Interviewer: What is the target, and where does the antibody sit?

Designer: It is an anti-sigma factor antagonist from Micromonosporaceae. The antibody Fv covers a mostly helical patch and its adjoining loops, where hydrophobic residues mix with polar and charged ones. Every structure and binding effect here comes from computation rather than measurement.

Interviewer: We number each chain sequentially. The target is: MKLSLEVRPGRDCTIVRVGGIVDLVTEPDLRECLQRVMHDGARCIVLDLAGVPKLDSSGLGAIVSTFKLLQQRGGRLCLVSVQPSVRNVFLLTSVDRLLGIYDSVEAAEEDVARELR

The starting design, our first reference, is: VH: EVQLVESGGGLVQPGGSLKLSCAASGFTDGVVIMNWVRQAPGKGLEWVARIVSIFPIVDTYYADSVKDRFTISRDDSKNTAYLQMNNLKTEDTAVYYCARTSFTYEELALYWGQGTLVTVSS VL: QTVVTQEPSLTVSPGGTVTLTCGSSTGSVGQDYVPNWVQQKPGQAPRGLIGSTIDRFSGTPARFSGSLLGGKAALTLSGVQPEDEAEYYCLLFHSTEGVFGGGTKLTVL

The two are predicted to dock like this:
Amino acid sequence: MKLSLEVRPGRDCTIVRVGGIVDLVTEPDLRECLQRVMHDGARCIVLDLAGVPKLDSSGLGAIVSTFKLLQQRGGRLCLVSVQPSVRNVFLLTSVDRLLGIYDSVEAAEEDVARELR
Amino acid sequence: EVQLVESGGGLVQPGGSLKLSCAASGFTDGVVIMNWVRQAPGKGLEWVARIVSIFPIVDTYYADSVKDRFTISRDDSKNTAYLQMNNLKTEDTAVYYCARTSFTYEELALYWGQGTLVTVSS
Amino acid sequence: QTVVTQEPSLTVSPGGTVTLTCGSSTGSVGQDYVPNWVQQKPGQAPRGLIGSTIDRFSGTPARFSGSLLGGKAALTLSGVQPEDEAEYYCLLFHSTEGVFGGGTKLTVL
């Protein structure tokens, strides 16, 4: 089982679109992709989860680790288009208070632009 | 094979302190989501505190009724969570349960211990 | 602050269907809060039934189903058995807090 991972530039962020289930088997691919994006200089990552129907504790760990690495560099991790089942994982774990969750890439980029001023 | 065992309850005077333990075994996921929940005699359930441990983050949360008096913590090497209860009041008298959420690709589960009784009385 | 409201008691005949509800004073359930359902029988520790609104915890019988109904969480028991006589608590988690409802005492006649 593999994730679909598509990287494209945004306005002030790098957009990573994820497709598939994020779990113990697949999260290493996501983690590697995000590390590569950060190594290439991204300080803001928009993680588009529209194609993610399920995320377990391993997938959550990958996202939280990326958040901390970006935070340490003064950057941001934003989540967009989160499906209900995945949103519930973030709410249950209180991770939603650490991460910005938005309805769209446009909403996330607007918030980032406001904060950057 | 999964088990949660609370210990450390007992009788204590108002203003006193007590430390509860919740020993976990059989869990395989690296994300720890643990709650303390209490039940006063003849009453319903009340959420007390929560610890979320997702490397490298450890976050703790408390009900307003116990804030600044109780501290939840965890020793990862012992798979044990703790509830340090200070400045105890008679309204803290309850059975204290630990509850842990486990989620993997194949299973969502909420496990409860047997409870440990804390009595705060002069 | 947040109050979670449940029916104090409900009665159902064996084999019948009953729906328990859980509402929040400060927001819509499912939008702002993740509902969980917990069963407690007399003299026993609580048992988790439903998490994340609809997801049965491991070991929960199929006759229990979770849903959202008009901004409230709902627990439906279809084909109720005598052993389902218990108190049922709704637990709403928001990012920083958990709040239990007062519980619904289900009597099976």

What does VH I54L+I57L with VL Q31A do?

Designer: Predicted affinity is lower. In the reference, VH Ile54 rests against target Leu60 and Val64, VH Ile57 meets Val64 and Phe67, and the VL Gln31 backbone hydrogen-bonds to target Arg87. Leucine's different branching may fit that helix less well, but the new pose is uncertain and no edit is isolated.

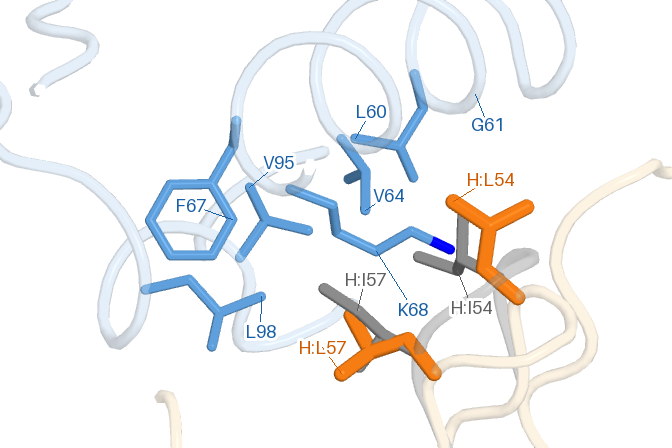
VH I54L+I57L near target Leu60, Val64 and Phe67, with old side chains gray, new ones orange and target residues blue. Only one of the repeated predictions is pictured each time, with dashes for its possible hydrogen bonds; the discussion ignores those that don't recur across predictions.

Interviewer: And VH V52H?

Designer: It is predicted to bind far worse. Val52, in CDR-H2, sits against target Thr93. No reliable pose emerges, so I can only infer that a larger, polar ring lacks room.

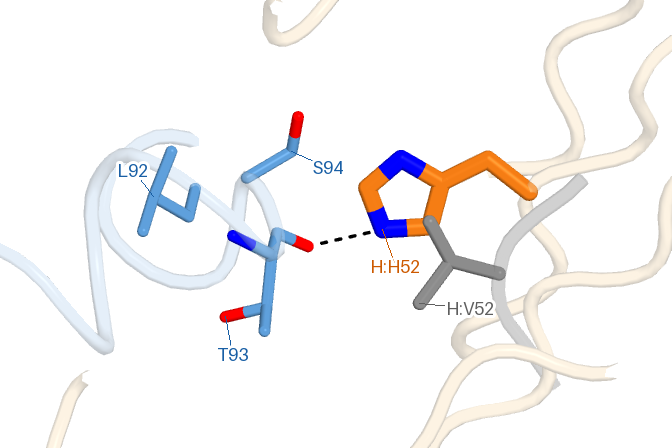
VH V52H beside target Leu92, Thr93 and Ser94.

Interviewer: What about VH F103Y?

Designer: That is expected to hurt. Phe103, in CDR-H3, contacts target Asp56, Ser57, Val89 and Thr93. Tyrosine adds only a hydroxyl, which may be costly to bury, though its placement is unresolved.

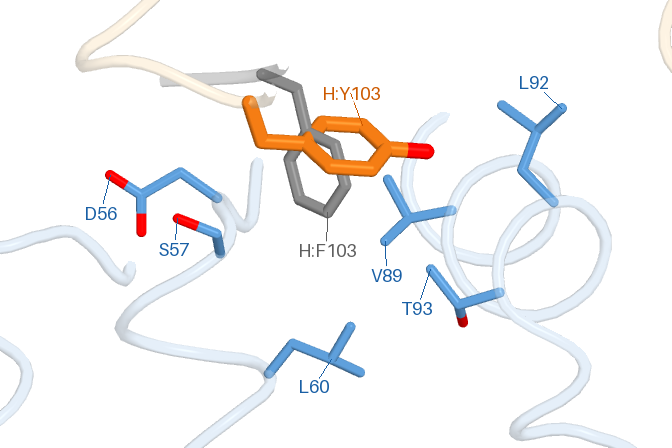
VH F103Y among target Asp56, Ser57, Val89 and Thr93.

Interviewer: How does VH R50L fare?

Designer: Predicted affinity is much lower. VH Arg50 hydrogen-bonds to the backbone of target Leu92, which a leucine side chain cannot do. That loss is a plausible cause, with no dependable structure to confirm it.

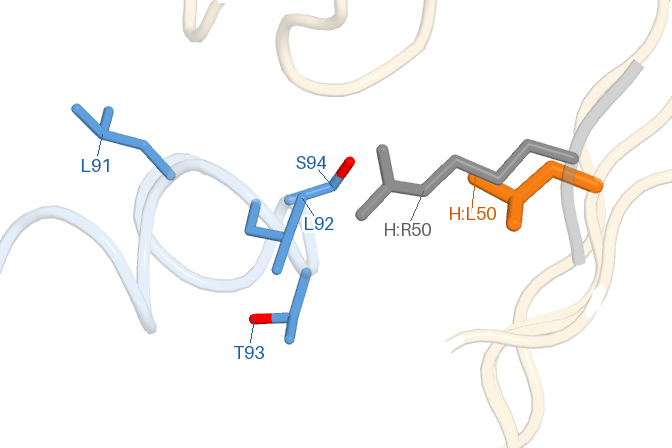
VH R50L near target Leu92 and Ser94.

Interviewer: What happens with VL V34N+F93M?

Designer: The pair is expected to hurt badly. VL Val34 lies against target Asn88 and Leu91, and VL Phe93 against Leu92. A polar amide and a flexible methionine may cover those leucines poorly, but the pose is unsettled and either edit could be responsible.

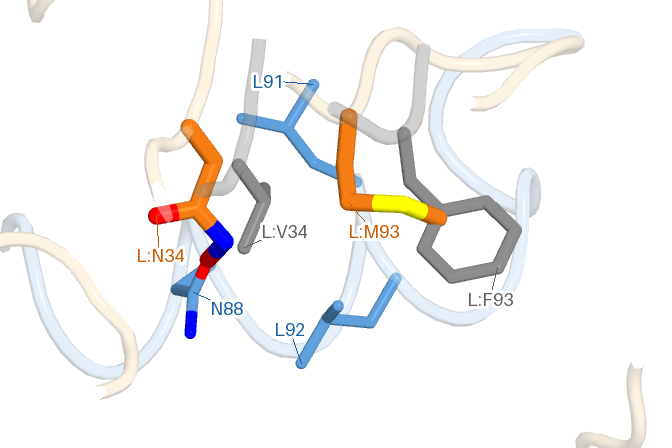
VL V34N+F93M with target Asn88, Leu91 and Leu92.

Interviewer: And VH V31N+I54V+E106Y?

Designer: This variant is predicted to bind worse. VH Val31 touches target Ser57, while VH Glu106 has no consistent partner. Shortening VH Ile54 might loosen its fit against target Leu60 and Val64, though no trustworthy pose shows that.

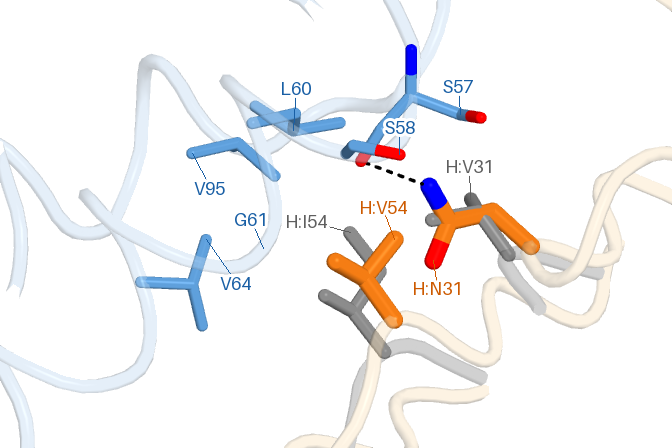
VH V31N+I54V near target Ser57, Leu60 and Val64.

Interviewer: What of VH T104D+Y105V with VL Q31E?

Designer: Predicted affinity is about the same, so the reference stays. VH Val105 loses the tyrosine's contacts with target Ile21, Asp23, Lys54 and Asp56, and VH Asp104 finds no steady partner. VL Glu31 keeps the backbone bond to target Arg87. Gains elsewhere, including a hydrogen bond from VH Tyr61 to target Ser94, may compensate.

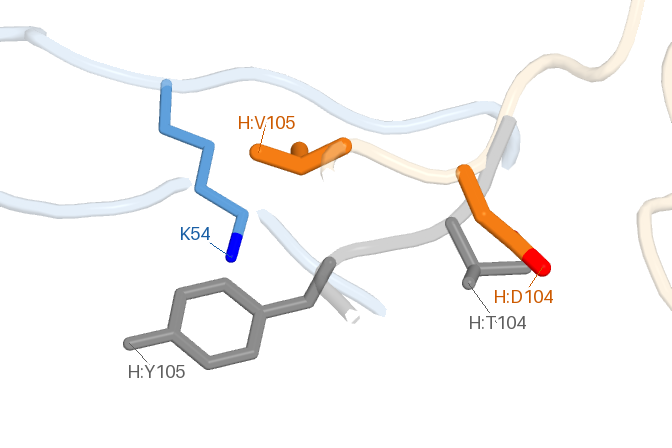
VH T104D+Y105V near target Lys54, with the old binder overlaid on the new pose.

Interviewer: How about VH I57E?

Designer: It lowers predicted affinity. The isoleucine lies on target Val64 and Phe67, a nonpolar surface that probably disfavors a charge. Where the glutamate ends up is unclear.

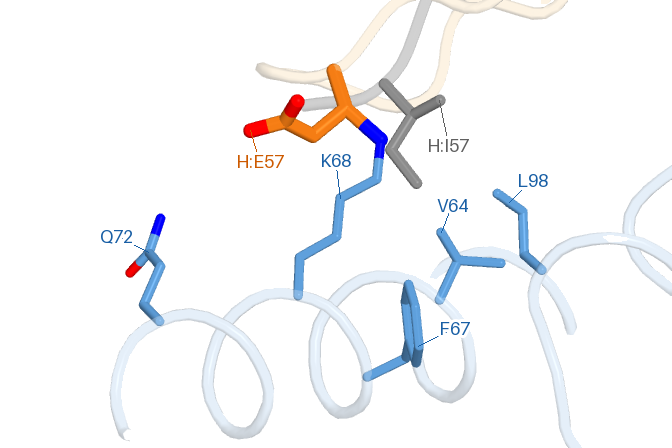
VH I57E beside target Val64, Phe67 and Lys68.

Interviewer: And VH T101F?

Designer: It is predicted to bind better and becomes the reference. Threonine only grazes target Leu92, whereas phenylalanine settles against it, probably burying more hydrophobic surface. Meanwhile, target Ser57 gains a hydrogen bond with VH Asp29 and loses one with the VH Phe103 backbone.

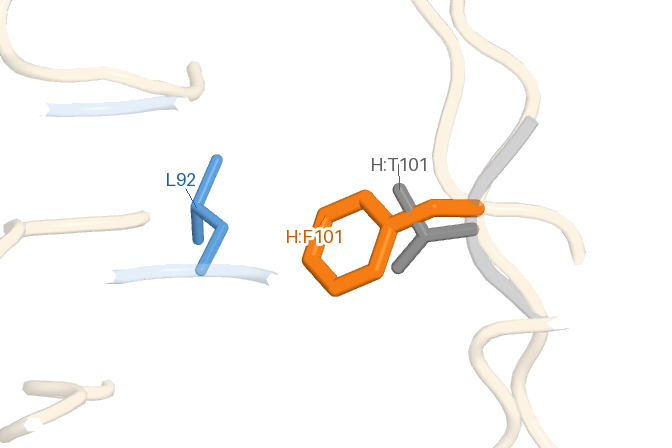
VH T101F beside target Leu92.

Interviewer: From there, what does VH V31N+F101V with VL V34F do?

Designer: Predicted affinity is far lower, and the complex cannot be placed reliably. VH loses the ring against target Leu92 and the valine against Ser57, while VL Phe34 may crowd target Leu91. Their shares cannot be separated.

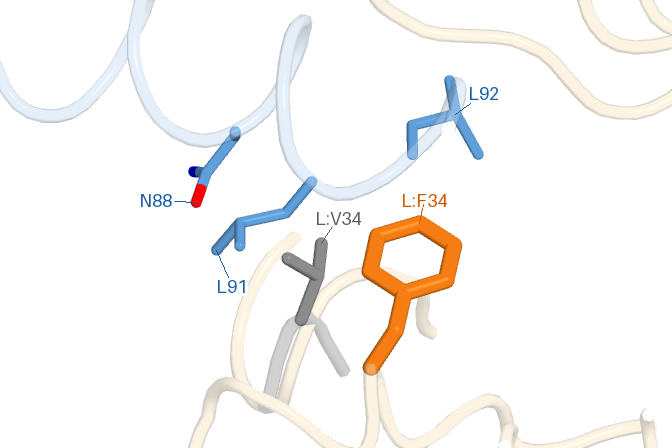
VL V34F near target Asn88, Leu91 and Leu92.

Interviewer: What about VH G30S+D59W?

Designer: The pair is expected to help, and both edits join the reference. VH Asp59 hardly reaches target Leu98, but tryptophan lies against both Leu98 and Ser94. VH position 30 has no steady contact before or after, so the large ring is the likelier contributor, though it is not isolated. VL Ser95 also gains a hydrogen bond to target Asp96.

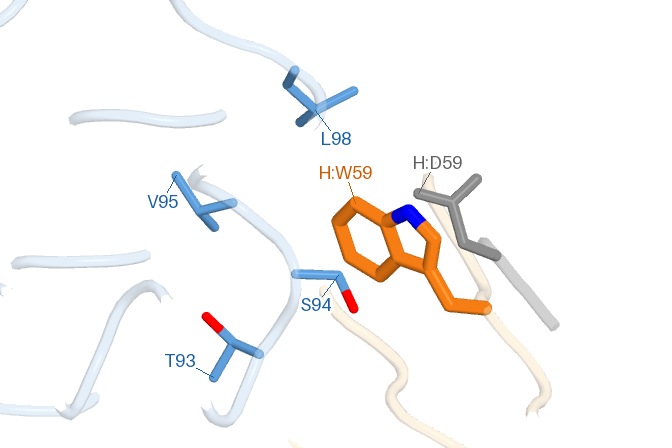
VH D59W with target Ser94, Val95 and Leu98.

Interviewer: And VH I54F with VL G30D+S95F?

Designer: That is predicted to bind worse. VH Phe54 still meets target Leu60 and Val64, trading Thr93 for Val95. VL Phe95 loses the serine's hydrogen bonds with target Leu91, Ser94 and Asp96, and VL Asp30 loses a faint contact with Arg87. A new salt bridge from VL Asp32 to that arginine apparently cannot compensate.

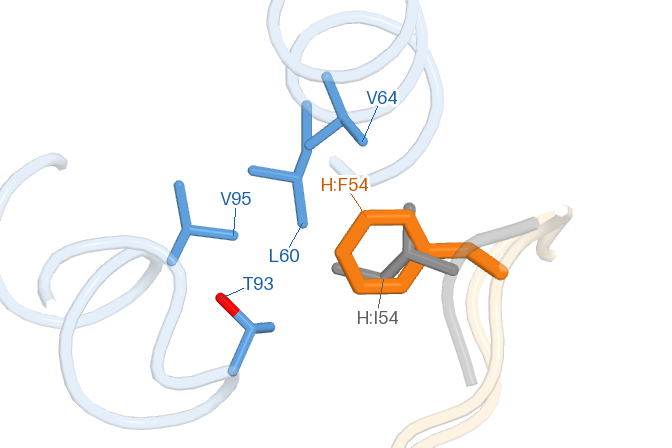
VH I54F among target Leu60, Val64, Thr93 and Val95.

Interviewer: How does VH I33V+F55E+P56G fare?

Designer: Predicted affinity is higher, making this the reference. VH Phe55 only brushes target Val64, whereas glutamate forms a salt bridge with target Arg31, lies along Gly61, Val64 and Ser65, and bonds through its backbone to Lys68. VH Gly56 gives up most of the proline's contact with that lysine but may let the loop adjust. VH Val33 still meets target Thr93. The credit belongs to the set.

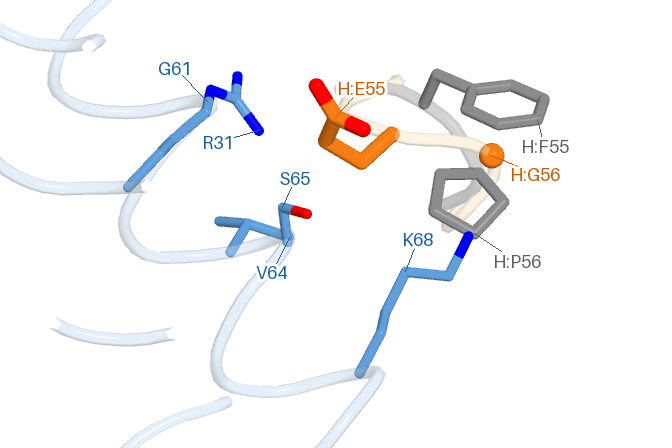
VH F55E+P56G near target Arg31, Val64, Ser65 and Lys68.

Interviewer: What happens with VH E55G+W59D+T104D?

Designer: It is expected to hurt greatly. VH Gly55 loses the salt bridge to target Arg31, and VH Asp59 gives up the tryptophan's contacts with target Thr93, Ser94 and Val95, only skimming Leu98. VH Asp104 gains a hydrogen bond to target Ser57, seemingly too little to offset those losses.

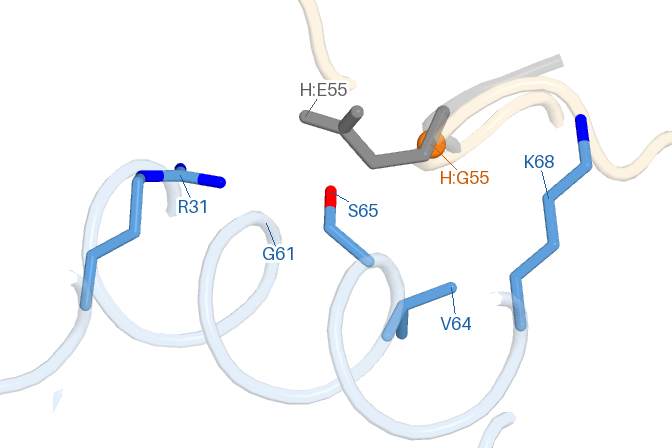
VH E55G near target Arg31, Val64, Ser65 and Lys68.

Interviewer: Which design ranks highest across the rounds?

Designer: The one carrying VH G30S+I33V+F55E+P56G+D59W+T101F, with VL unchanged. It is predicted to bind far better than the start, with a confidently modelled interface. Its sequence is: VH: EVQLVESGGGLVQPGGSLKLSCAASGFTDSVVVMNWVRQAPGKGLEWVARIVSIEGIVWTYYADSVKDRFTISRDDSKNTAYLQMNNLKTEDTAVYYCARFSFTYEELALYWGQGTLVTVSS VL: QTVVTQEPSLTVSPGGTVTLTCGSSTGSVGQDYVPNWVQQKPGQAPRGLIGSTIDRFSGTPARFSGSLLGGKAALTLSGVQPEDEAEYYCLLFHSTEGVFGGGTKLTVL

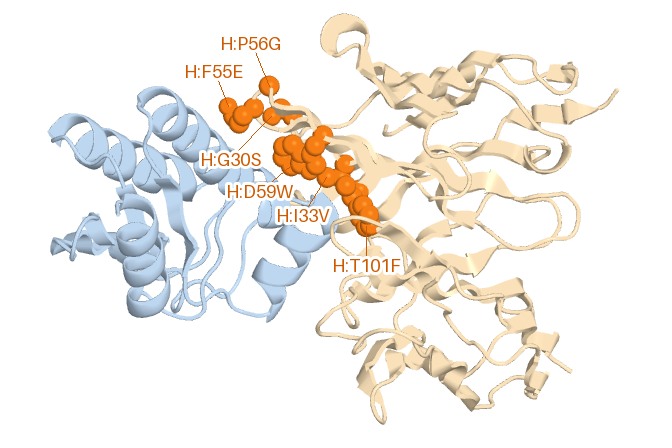
The whole final complex, with the target pale blue, the binder pale orange and side chains that differ from the start as orange spheres.

Interviewer: So what does this target want from a binder?

Designer: The predictions favor aromatic cover for its hydrophobic residues: VH Phe101 on target Leu92, VH Trp59 on Val95 and Leu98, and VH Phe103 on Val89. They also favor aliphatic side chains at VH 52, 54 and 57, and VL Val34 and Phe93 over target Leu91 and Leu92. The preferred polar partners are VH Glu55 for target Arg31, VH Arg50 for Ser94, and VL Ser95 for Asp96. Several of these preferences rest on combined edits, and VH Tyr105 appears replaceable in one combination.

The single edits give the clearest warnings, all in VH: the predictions disfavor leucine at 50, histidine at 52, glutamate at 57 and an added hydroxyl at 103.